Client: The surface my nanobody covers is mostly β-strand, with exposed hydrophobic side chains and loops at its edges. The target is an ADP-ribose pyrophosphatase from Cytophagales.

Target: MEKQVEVTVSAIIFNSKHEVLLCQSSKWNNQWVIPGGHVEYSEKLEDALKREVLEETGLNVRDISIASLQESIDSDSFHQPRHMLFIDYFCNTDEVDVQLNDEADRFEWVD

Starting nanobody: DVQLVESGGGLVQPGGSLRLSCAASESLSYVPLSAWYRQGPGEQRELVAVIFPGDLPKYADSVKGRFTISRDNAKNMVYLLMSNLRPEDTAVYYCNRGAFIPWGQGTQVTVSS

Predicted complex (target, then binder):
Amino acid sequence: MEKQVEVTVSAIIFNSKHEVLLCQSSKWNNQWVIPGGHVEYSEKLEDALKREVLEETGLNVRDISIASLQESIDSDSFHQPRHMLFIDYFCNTDEVDVQLNDEADRFEWVD
Amino acid sequence: DVQLVESGGGLVQPGGSLRLSCAASESLSYVPLSAWYRQGPGEQRELVAVIFPGDLPKYADSVKGRFTISRDNAKNMVYLLMSNLRPEDTAVYYCNRGAFIPWGQGTQVTVSS
Repeated sequence: MEKQVEVTVSAIIFNSKHEVLLCQSSKWNNQWVIPGGHVEYSEKLEDALKREVLEETGLNVRDISIASLQESIDSDSFHQPRHMLFIDYFCNTDEVDVQLNDEADRFEWVD
Repeated sequence: DVQLVESGGGLVQPGGSLRLSCAASESLSYVPLSAWYRQGPGEQRELVAVIFPGDLPKYADSVKGRFTISRDNAKNMVYLLMSNLRPEDTAVYYCNRGAFIPWGQGTQVTVSS
């Protein structure tokens, strides 16, 4: 089995009031997070972002631009070392109706 | 298992300043979002400040202009600089470094009137 570099994307989603979307789940110890997930094989990065945001929030996003690219290599883990890329995006939505899937219980737009 | 350790709390007078620090007991990978929460007596834990990727900070209305969140990815640290403290800022303050990391014990901030 070959080891692989995992790529994740996440979304900093602005509405028309320049508020940012946060999501919260009881299964994450009631912590606030931003939408995101893994990029699938043969999937473009921006398509992965749009898919994850749509699945998790029901929102369509536009004006996608890079906010951060971070690399994490966990060389201290001899059982399951991980090599990860985190690609975080700014994006906008014109929609107001958030429809959470089962990843989160609550959402807030923060100013 | 990773444990979050908050520090820098204490007793201060109104108008005073404190700087809170958030450390992890083990090395952490990058996480996109870090935050500070607080919990006053008999209250629910509430979000106070969050720092997004690209070092974009956001604050609860009650602390805007007085608190500053920052992070140092090289040291794997998150900070909360609190200025012009008020009695209503009295709470236990907790940091958050990722959805799967348990809450730490927090650090008590007490602003005496």

Consultant: The structures and binding effects here are model predictions, so experiments might show something different.

Client: In CDR3, what about glycine 98 to threonine? The glycine only grazes target Gln31.

Consultant: Computed binding goes down, so the starting design remains the current lead. Thr98 gains a backbone hydrogen bond to target Gln31, which leaves the loss unexplained.

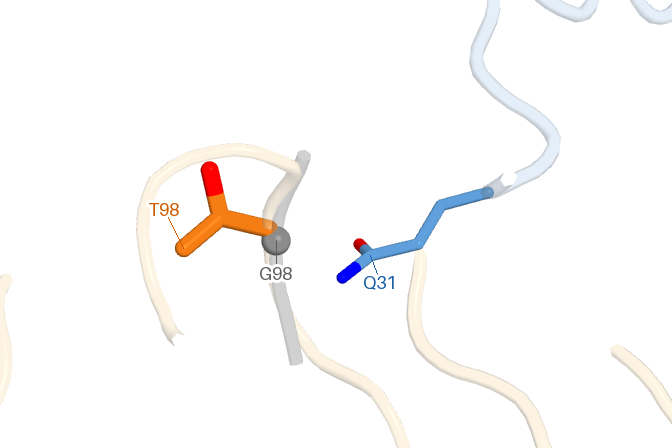
Glycine 98 to threonine beside target Gln31, with the old residue gray, the new orange and the target blue. Here and below, any dashes link polar atoms that lie close in one sampled model; a bond that most other predictions lack is treated as absent in the text.

Client: And asparagine 96 to glutamine? This CDR3 asparagine touches and hydrogen-bonds to target Gln31.

Consultant: That is predicted to strengthen binding, and the mutant becomes the current lead. Gln96 still touches target Gln31 but now bonds to the backbone of Trp32. Its extra methylene probably supplies the reach.

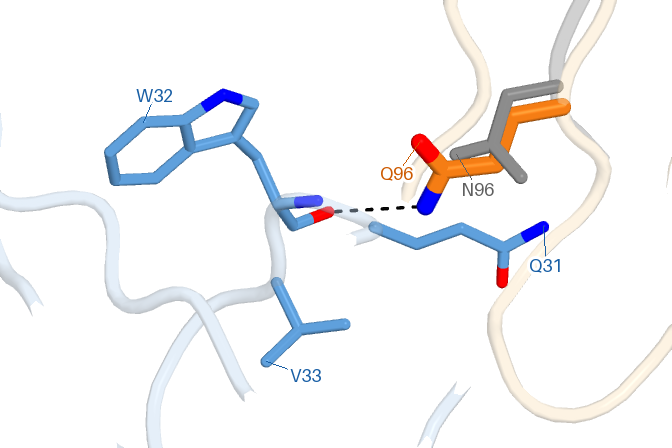
Asparagine 96 to glutamine, with target Gln31, Trp32 and Val33.

Client: In CDR2, proline 53 to isoleucine with leucine 56 to glycine? The proline rests on target Ile12, Ile34 and Asp88, the leucine on Phe14.

Consultant: Computed binding goes down sharply, and the mutant cannot be placed reliably. Losing proline's rigidity while adding glycine may loosen the loop, and glycine cannot cover target Phe14.

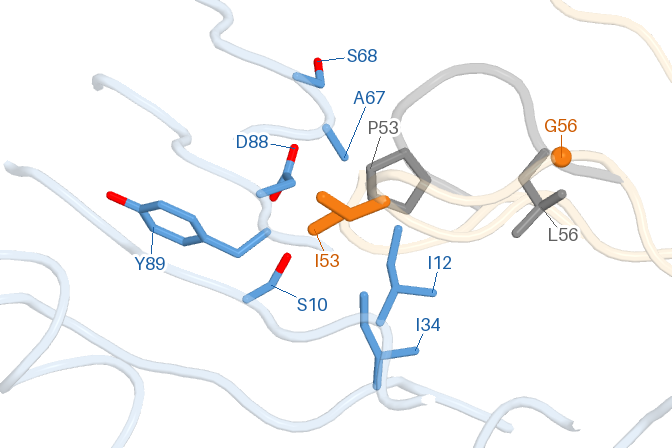
Proline 53 to isoleucine and leucine 56 to glycine, overlaid on the earlier pose near target Ile12, Ile34 and Asp88.

Client: Tyrosine 30 to threonine with leucine 56 to aspartate? The CDR1 tyrosine lies against target Gln70 and Phe86 and hydrogen-bonds to Asp88; the leucine covers Phe14.

Consultant: The pair is predicted to weaken binding greatly, with no dependable pose. Removing the ring or putting a charge beside target Phe14 could each be responsible.

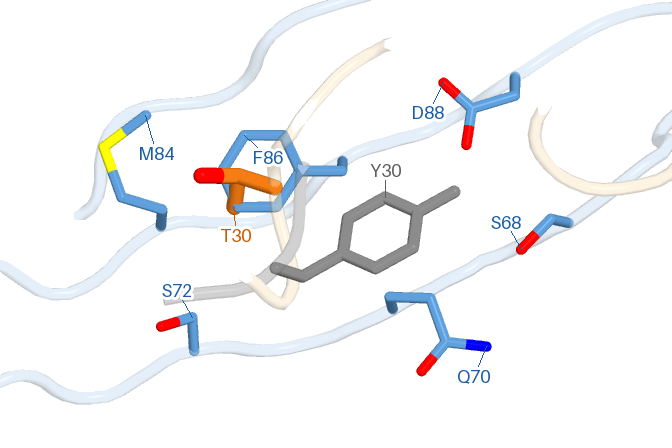
Tyrosine 30 to threonine, overlaid on the earlier pose near target Gln70, Phe86 and Asp88.

Client: Tyrosine 59 to arginine with phenylalanine 100 to tyrosine? The tyrosine brushes target Asp111; the phenylalanine leans on target Trp28 and makes a backbone hydrogen bond to Gln31.

Consultant: Computed binding goes down. Arg59 finds no lasting partner, and Tyr100 only skims target Trp28 and Gln31. Its hydroxyl may fit poorly, though the two effects are inseparable here.

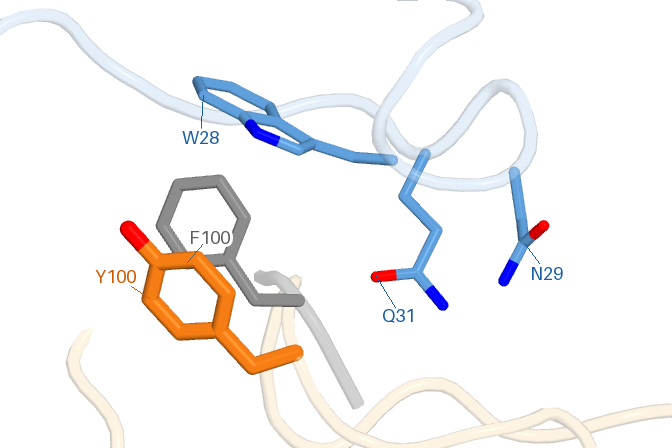
Phenylalanine 100 to tyrosine, with target Trp28, Asn29 and Gln31.

Client: Glycine 54 to glutamine with phenylalanine 100 to glycine? The CDR2 glycine hardly reaches target Ala67 and Ser68, while the phenylalanine contacts Trp28 and Gln31.

Consultant: Computed binding goes up, and both substitutions join the current lead. Gln54 hydrogen-bonds to the backbone of target Ala67 and lies against Phe90, while Gly100 keeps the backbone bond to target Gln31. The new contacts plausibly help, but neither substitution is tested alone.

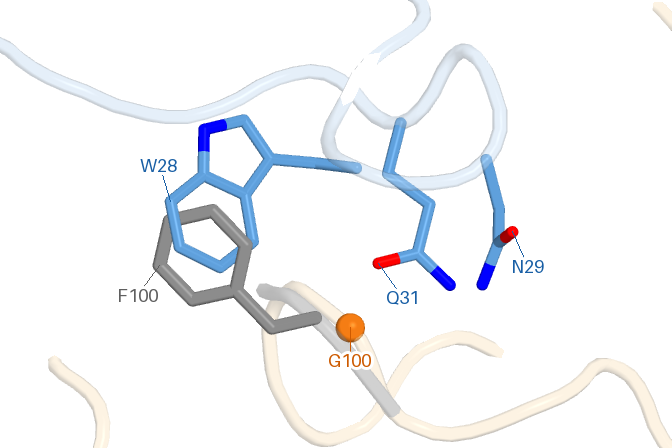
Phenylalanine 100 to glycine, with target Trp28, Asn29 and Gln31.

Client: Leucine 33 to tryptophan with glycine 98 to alanine? The CDR1 leucine sits on target Val33, and the glycine grazes Gln31.

Consultant: Together they are predicted to weaken binding substantially. Trp33 adds contact with target Trp32 and Ala98 gains nothing, while binder Tyr30 and Pro53 lose their packing against target Asp88. Added bulk may shift the neighbours.

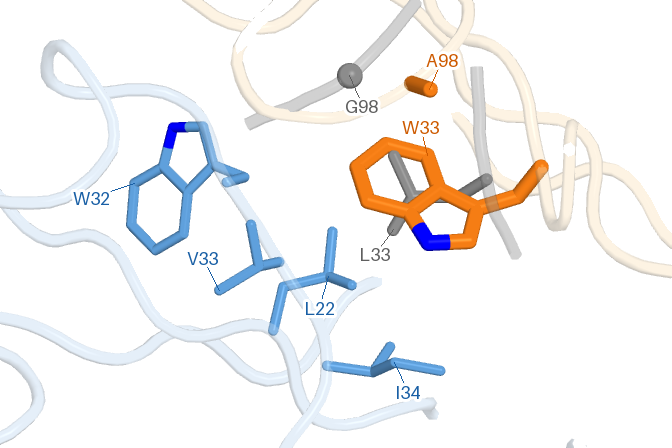
Leucine 33 to tryptophan and glycine 98 to alanine, with target Trp32, Val33 and Ile34.

Client: Proline 32 to threonine with tyrosine 59 to aspartate? The CDR1 proline touches target Ile34, and the tyrosine brushes Asp111.

Consultant: Computed binding goes down steeply. Both contacts persist, but binder Lys58 loses its hydrogen bond to the backbone of target His18, and packing on Asp88 thins. A looser CDR1 or repulsion from target Asp111 could explain it.

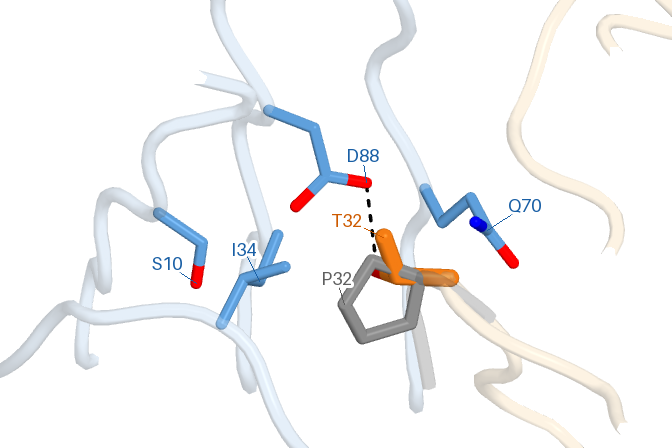
Proline 32 to threonine, with target Ile34, Gln70 and Asp88.

Client: What about reverting glutamine 54 to glycine and glutamine 96 to asparagine? They bond to the target backbone at Ala67 and Trp32, respectively.

Consultant: That is predicted to weaken binding markedly. Both bonds vanish, along with the contact on target Phe90, which supports the idea that reaching the backbone matters.

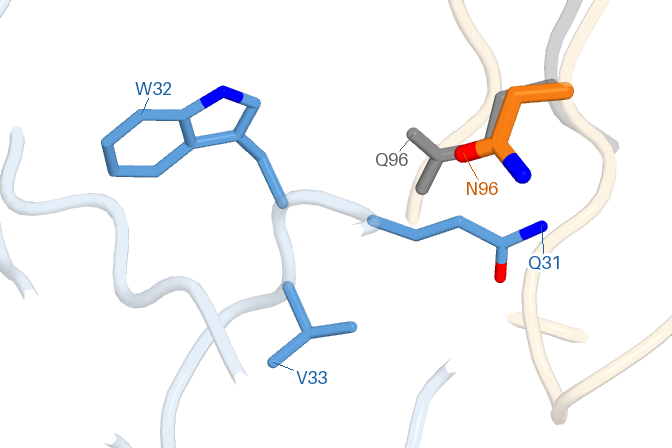
Glutamine 96 to asparagine, with target Gln31, Trp32 and Val33.

Client: Serine 29 to alanine with leucine 33 to lysine? In the current lead, the serine just skims target Ser72, and the leucine covers Val33.

Consultant: Computed binding goes far down, and no trustworthy pose emerges. Burying lysine's charge against a valine is a plausible cause, though the alanine may contribute.

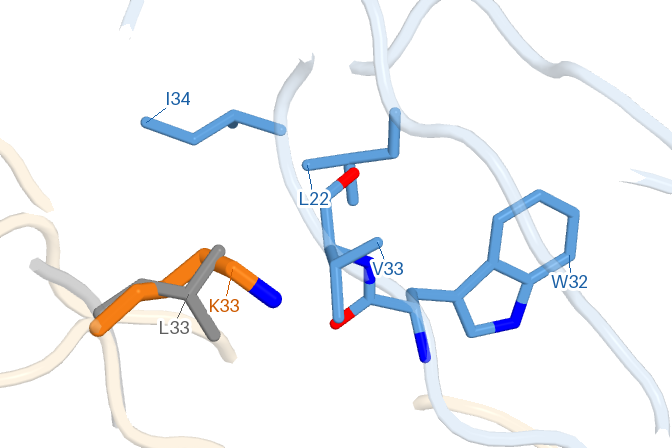
Leucine 33 to lysine, overlaid on the earlier pose near target Trp32, Val33 and Ile34.

Client: Tyrosine 30 to leucine with glycine 100 to serine? The tyrosine contacts target Gln70, Phe86 and Asp88, and the glycine's backbone bonds to Gln31.

Consultant: This mutant's computed binding goes down. Leu30 touches target Ser72 and Phe86 and makes a backbone bond to Gln70, but misses Asp88. Ser100 loses the bond to target Gln31. Either change could be costly.

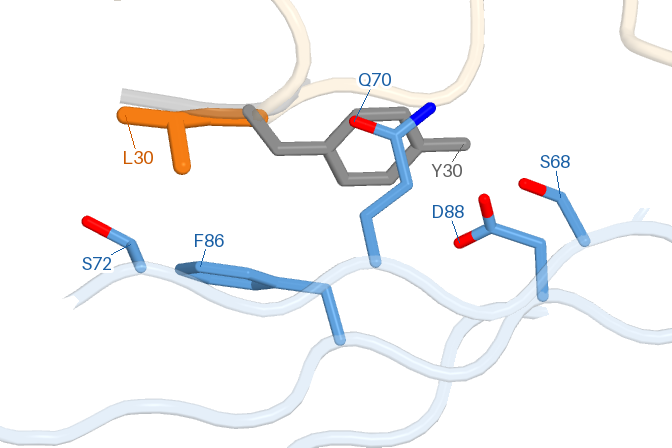
Tyrosine 30 to leucine, with target Gln70, Ser72, Phe86 and Asp88.

Client: And leucine 33 to tyrosine alone, where the leucine meets target Val33?

Consultant: Computed binding is about unchanged, so the current lead keeps leucine. Tyr33 touches target Val33 and Ile34 and bonds to the backbone of Trp32, but binder Tyr30 loses contacts with target Gln70 and Asp88. Gains and losses seem to cancel.

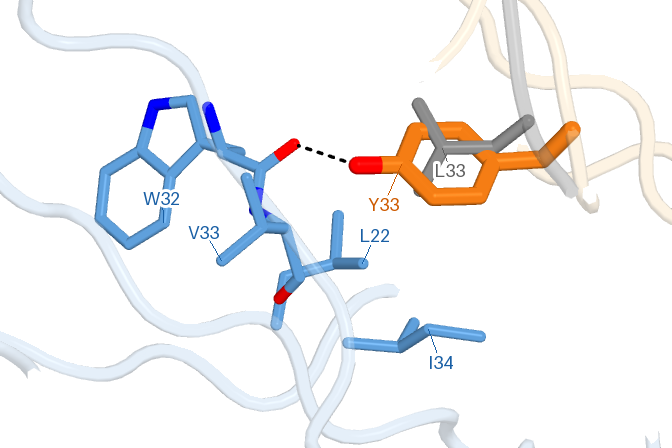
Leucine 33 to tyrosine, with target Trp32, Val33 and Ile34.

Client: Glutamine 54 to methionine with alanine 99 to serine? The glutamine engages target Ala67 and Phe90, and the CDR3 alanine rests on Trp28.

Consultant: These are predicted to weaken binding. Both new residues keep their aromatic partners, but Met54 lacks the amide that bonds to target Ala67. That probably matters, although serine's polarity may also hurt.

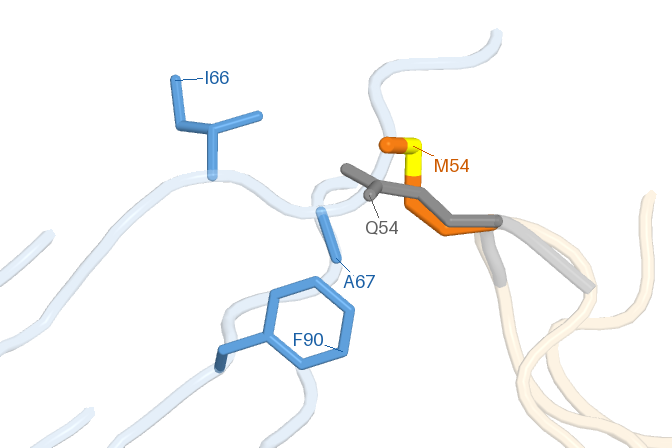
Glutamine 54 to methionine, with target Ile66, Ala67 and Phe90.

Client: Tyrosine 30 to tryptophan with alanine 99 to proline? The tyrosine meets target Gln70, Phe86 and Asp88, the alanine Trp28.

Consultant: Computed binding goes up, making this the current lead. Trp30 gives up the bond to target Asp88 and spreads across Ser72, Ser77, Phe78 and Phe86. Pro99 touches target Trp28 and Val33. Binder Glu26 gains a bond to target Ser75, while binder Gly100 loses its bond to target Gln31. Broader packing may outweigh the lost bonds, with the credit belonging to the pair.

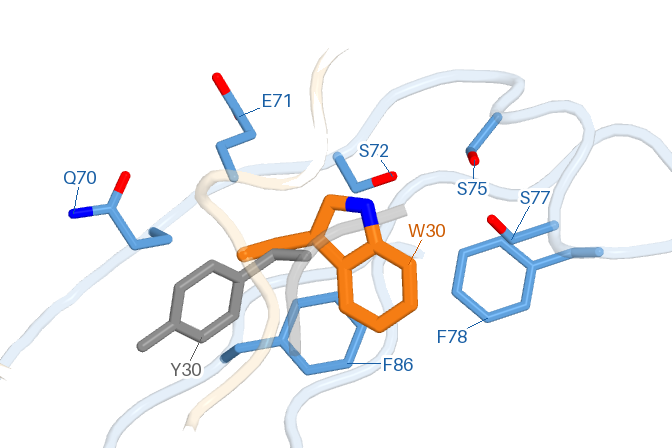
Tyrosine 30 to tryptophan, with target Ser72, Ser77, Phe78 and Phe86.

Client: Glutamate 26 to proline? This CDR1 glutamate hydrogen-bonds to target Ser75 and the backbone of Asp76, despite that aspartate's like charge.

Consultant: Proline is predicted to weaken binding severely. It holds no stable contact, and binder Trp30 loses target Ser77 and Phe78. The glutamate's bonds probably help secure that target loop.

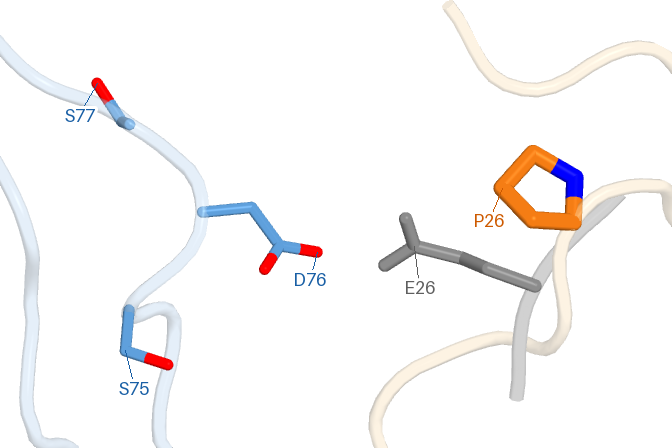
Glutamate 26 to proline, with target Ser75, Asp76 and Ser77.

Client: Glutamate 26 to histidine with phenylalanine 52 to glutamate? The glutamate holds that same loop, and the CDR2 phenylalanine nestles against target Ile12, Val20 and Leu22.

Consultant: Computed binding goes down heavily, leaving the pose uncertain. A carboxylate probably suits that hydrophobic patch poorly, and histidine may disrupt the loop bonds too.

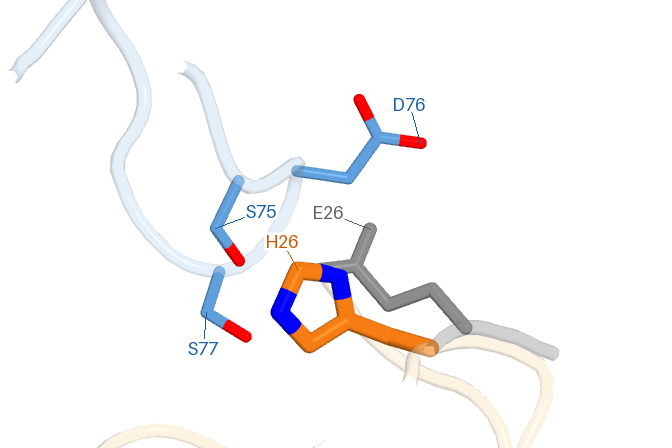
Glutamate 26 to histidine, overlaid on the earlier pose near target Ser75, Asp76 and Ser77.

Client: Tryptophan 30 to glutamine? The ring spans target Ser72, Ser77, Phe78 and Phe86.

Consultant: This alone is predicted to weaken binding greatly. Gln30 makes only a backbone bond to target Gln70, and binder Glu26 lets go of target Ser75. The two binder positions appear to support each other.

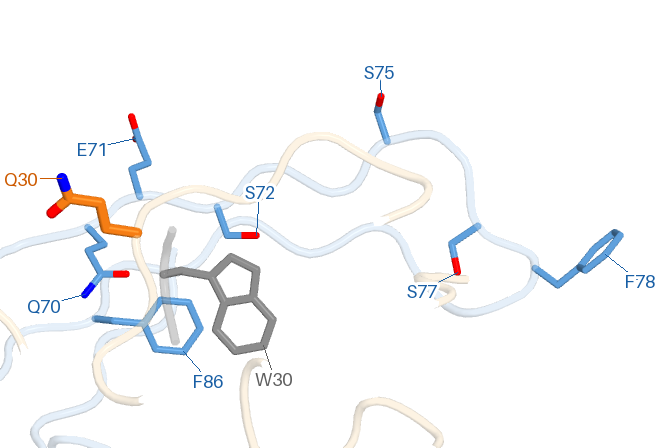
Tryptophan 30 to glutamine, with target Gln70, Ser75, Phe78 and Phe86.

Client: Which design comes out best overall?

Consultant: The one combining tyrosine 30 to tryptophan, glycine 54 to glutamine, asparagine 96 to glutamine, alanine 99 to proline and phenylalanine 100 to glycine. Its predicted binding is far stronger than the starting design's, with a confidently modelled interface.

Final nanobody: DVQLVESGGGLVQPGGSLRLSCAASESLSWVPLSAWYRQGPGEQRELVAVIFPQDLPKYADSVKGRFTISRDNAKNMVYLLMSNLRPEDTAVYYCQRGPGIPWGQGTQVTVSS

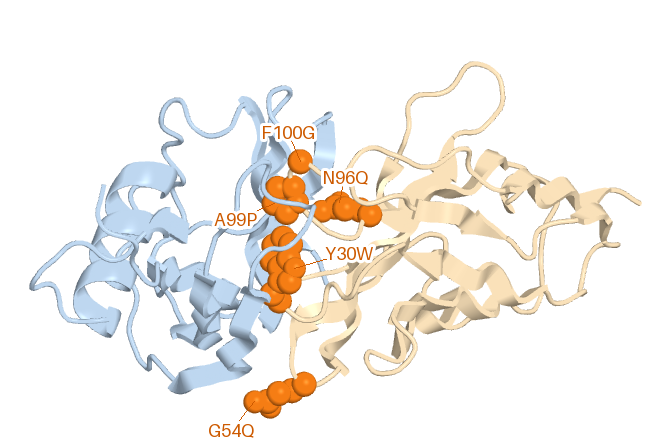
The final complex, with the target pale blue, the binder pale orange and the substituted side chains as orange spheres.

Client: So what does this target want from a binder?

Consultant: The predictions favor hydrophobic cover over the strands: binder Phe52 on target Ile12, Val20 and Leu22, supported by binder Pro32, Pro53 and Leu56, with leucine or tyrosine at 33. They favor a large aromatic at binder position 30, paired with Glu26 bonding to the loop around target Ser75.

Glutamines at binder positions 54 and 96 suit the exposed target backbone, with the cleaner evidence for 96. Binder Pro99 covers target Trp28, and binder position 100 needs no ring. In the framework, Tyr37 and Leu47 hold target Trp32, and binder Lys64 forms a salt bridge with target Asp111.

The predictions disfavor smaller side chains at binder position 30, proline at 26 and threonine at 98. Less certainly, since those substitutions come in pairs, they argue against charges at 33, 52 or 56 and against replacing the prolines at 32 and 53.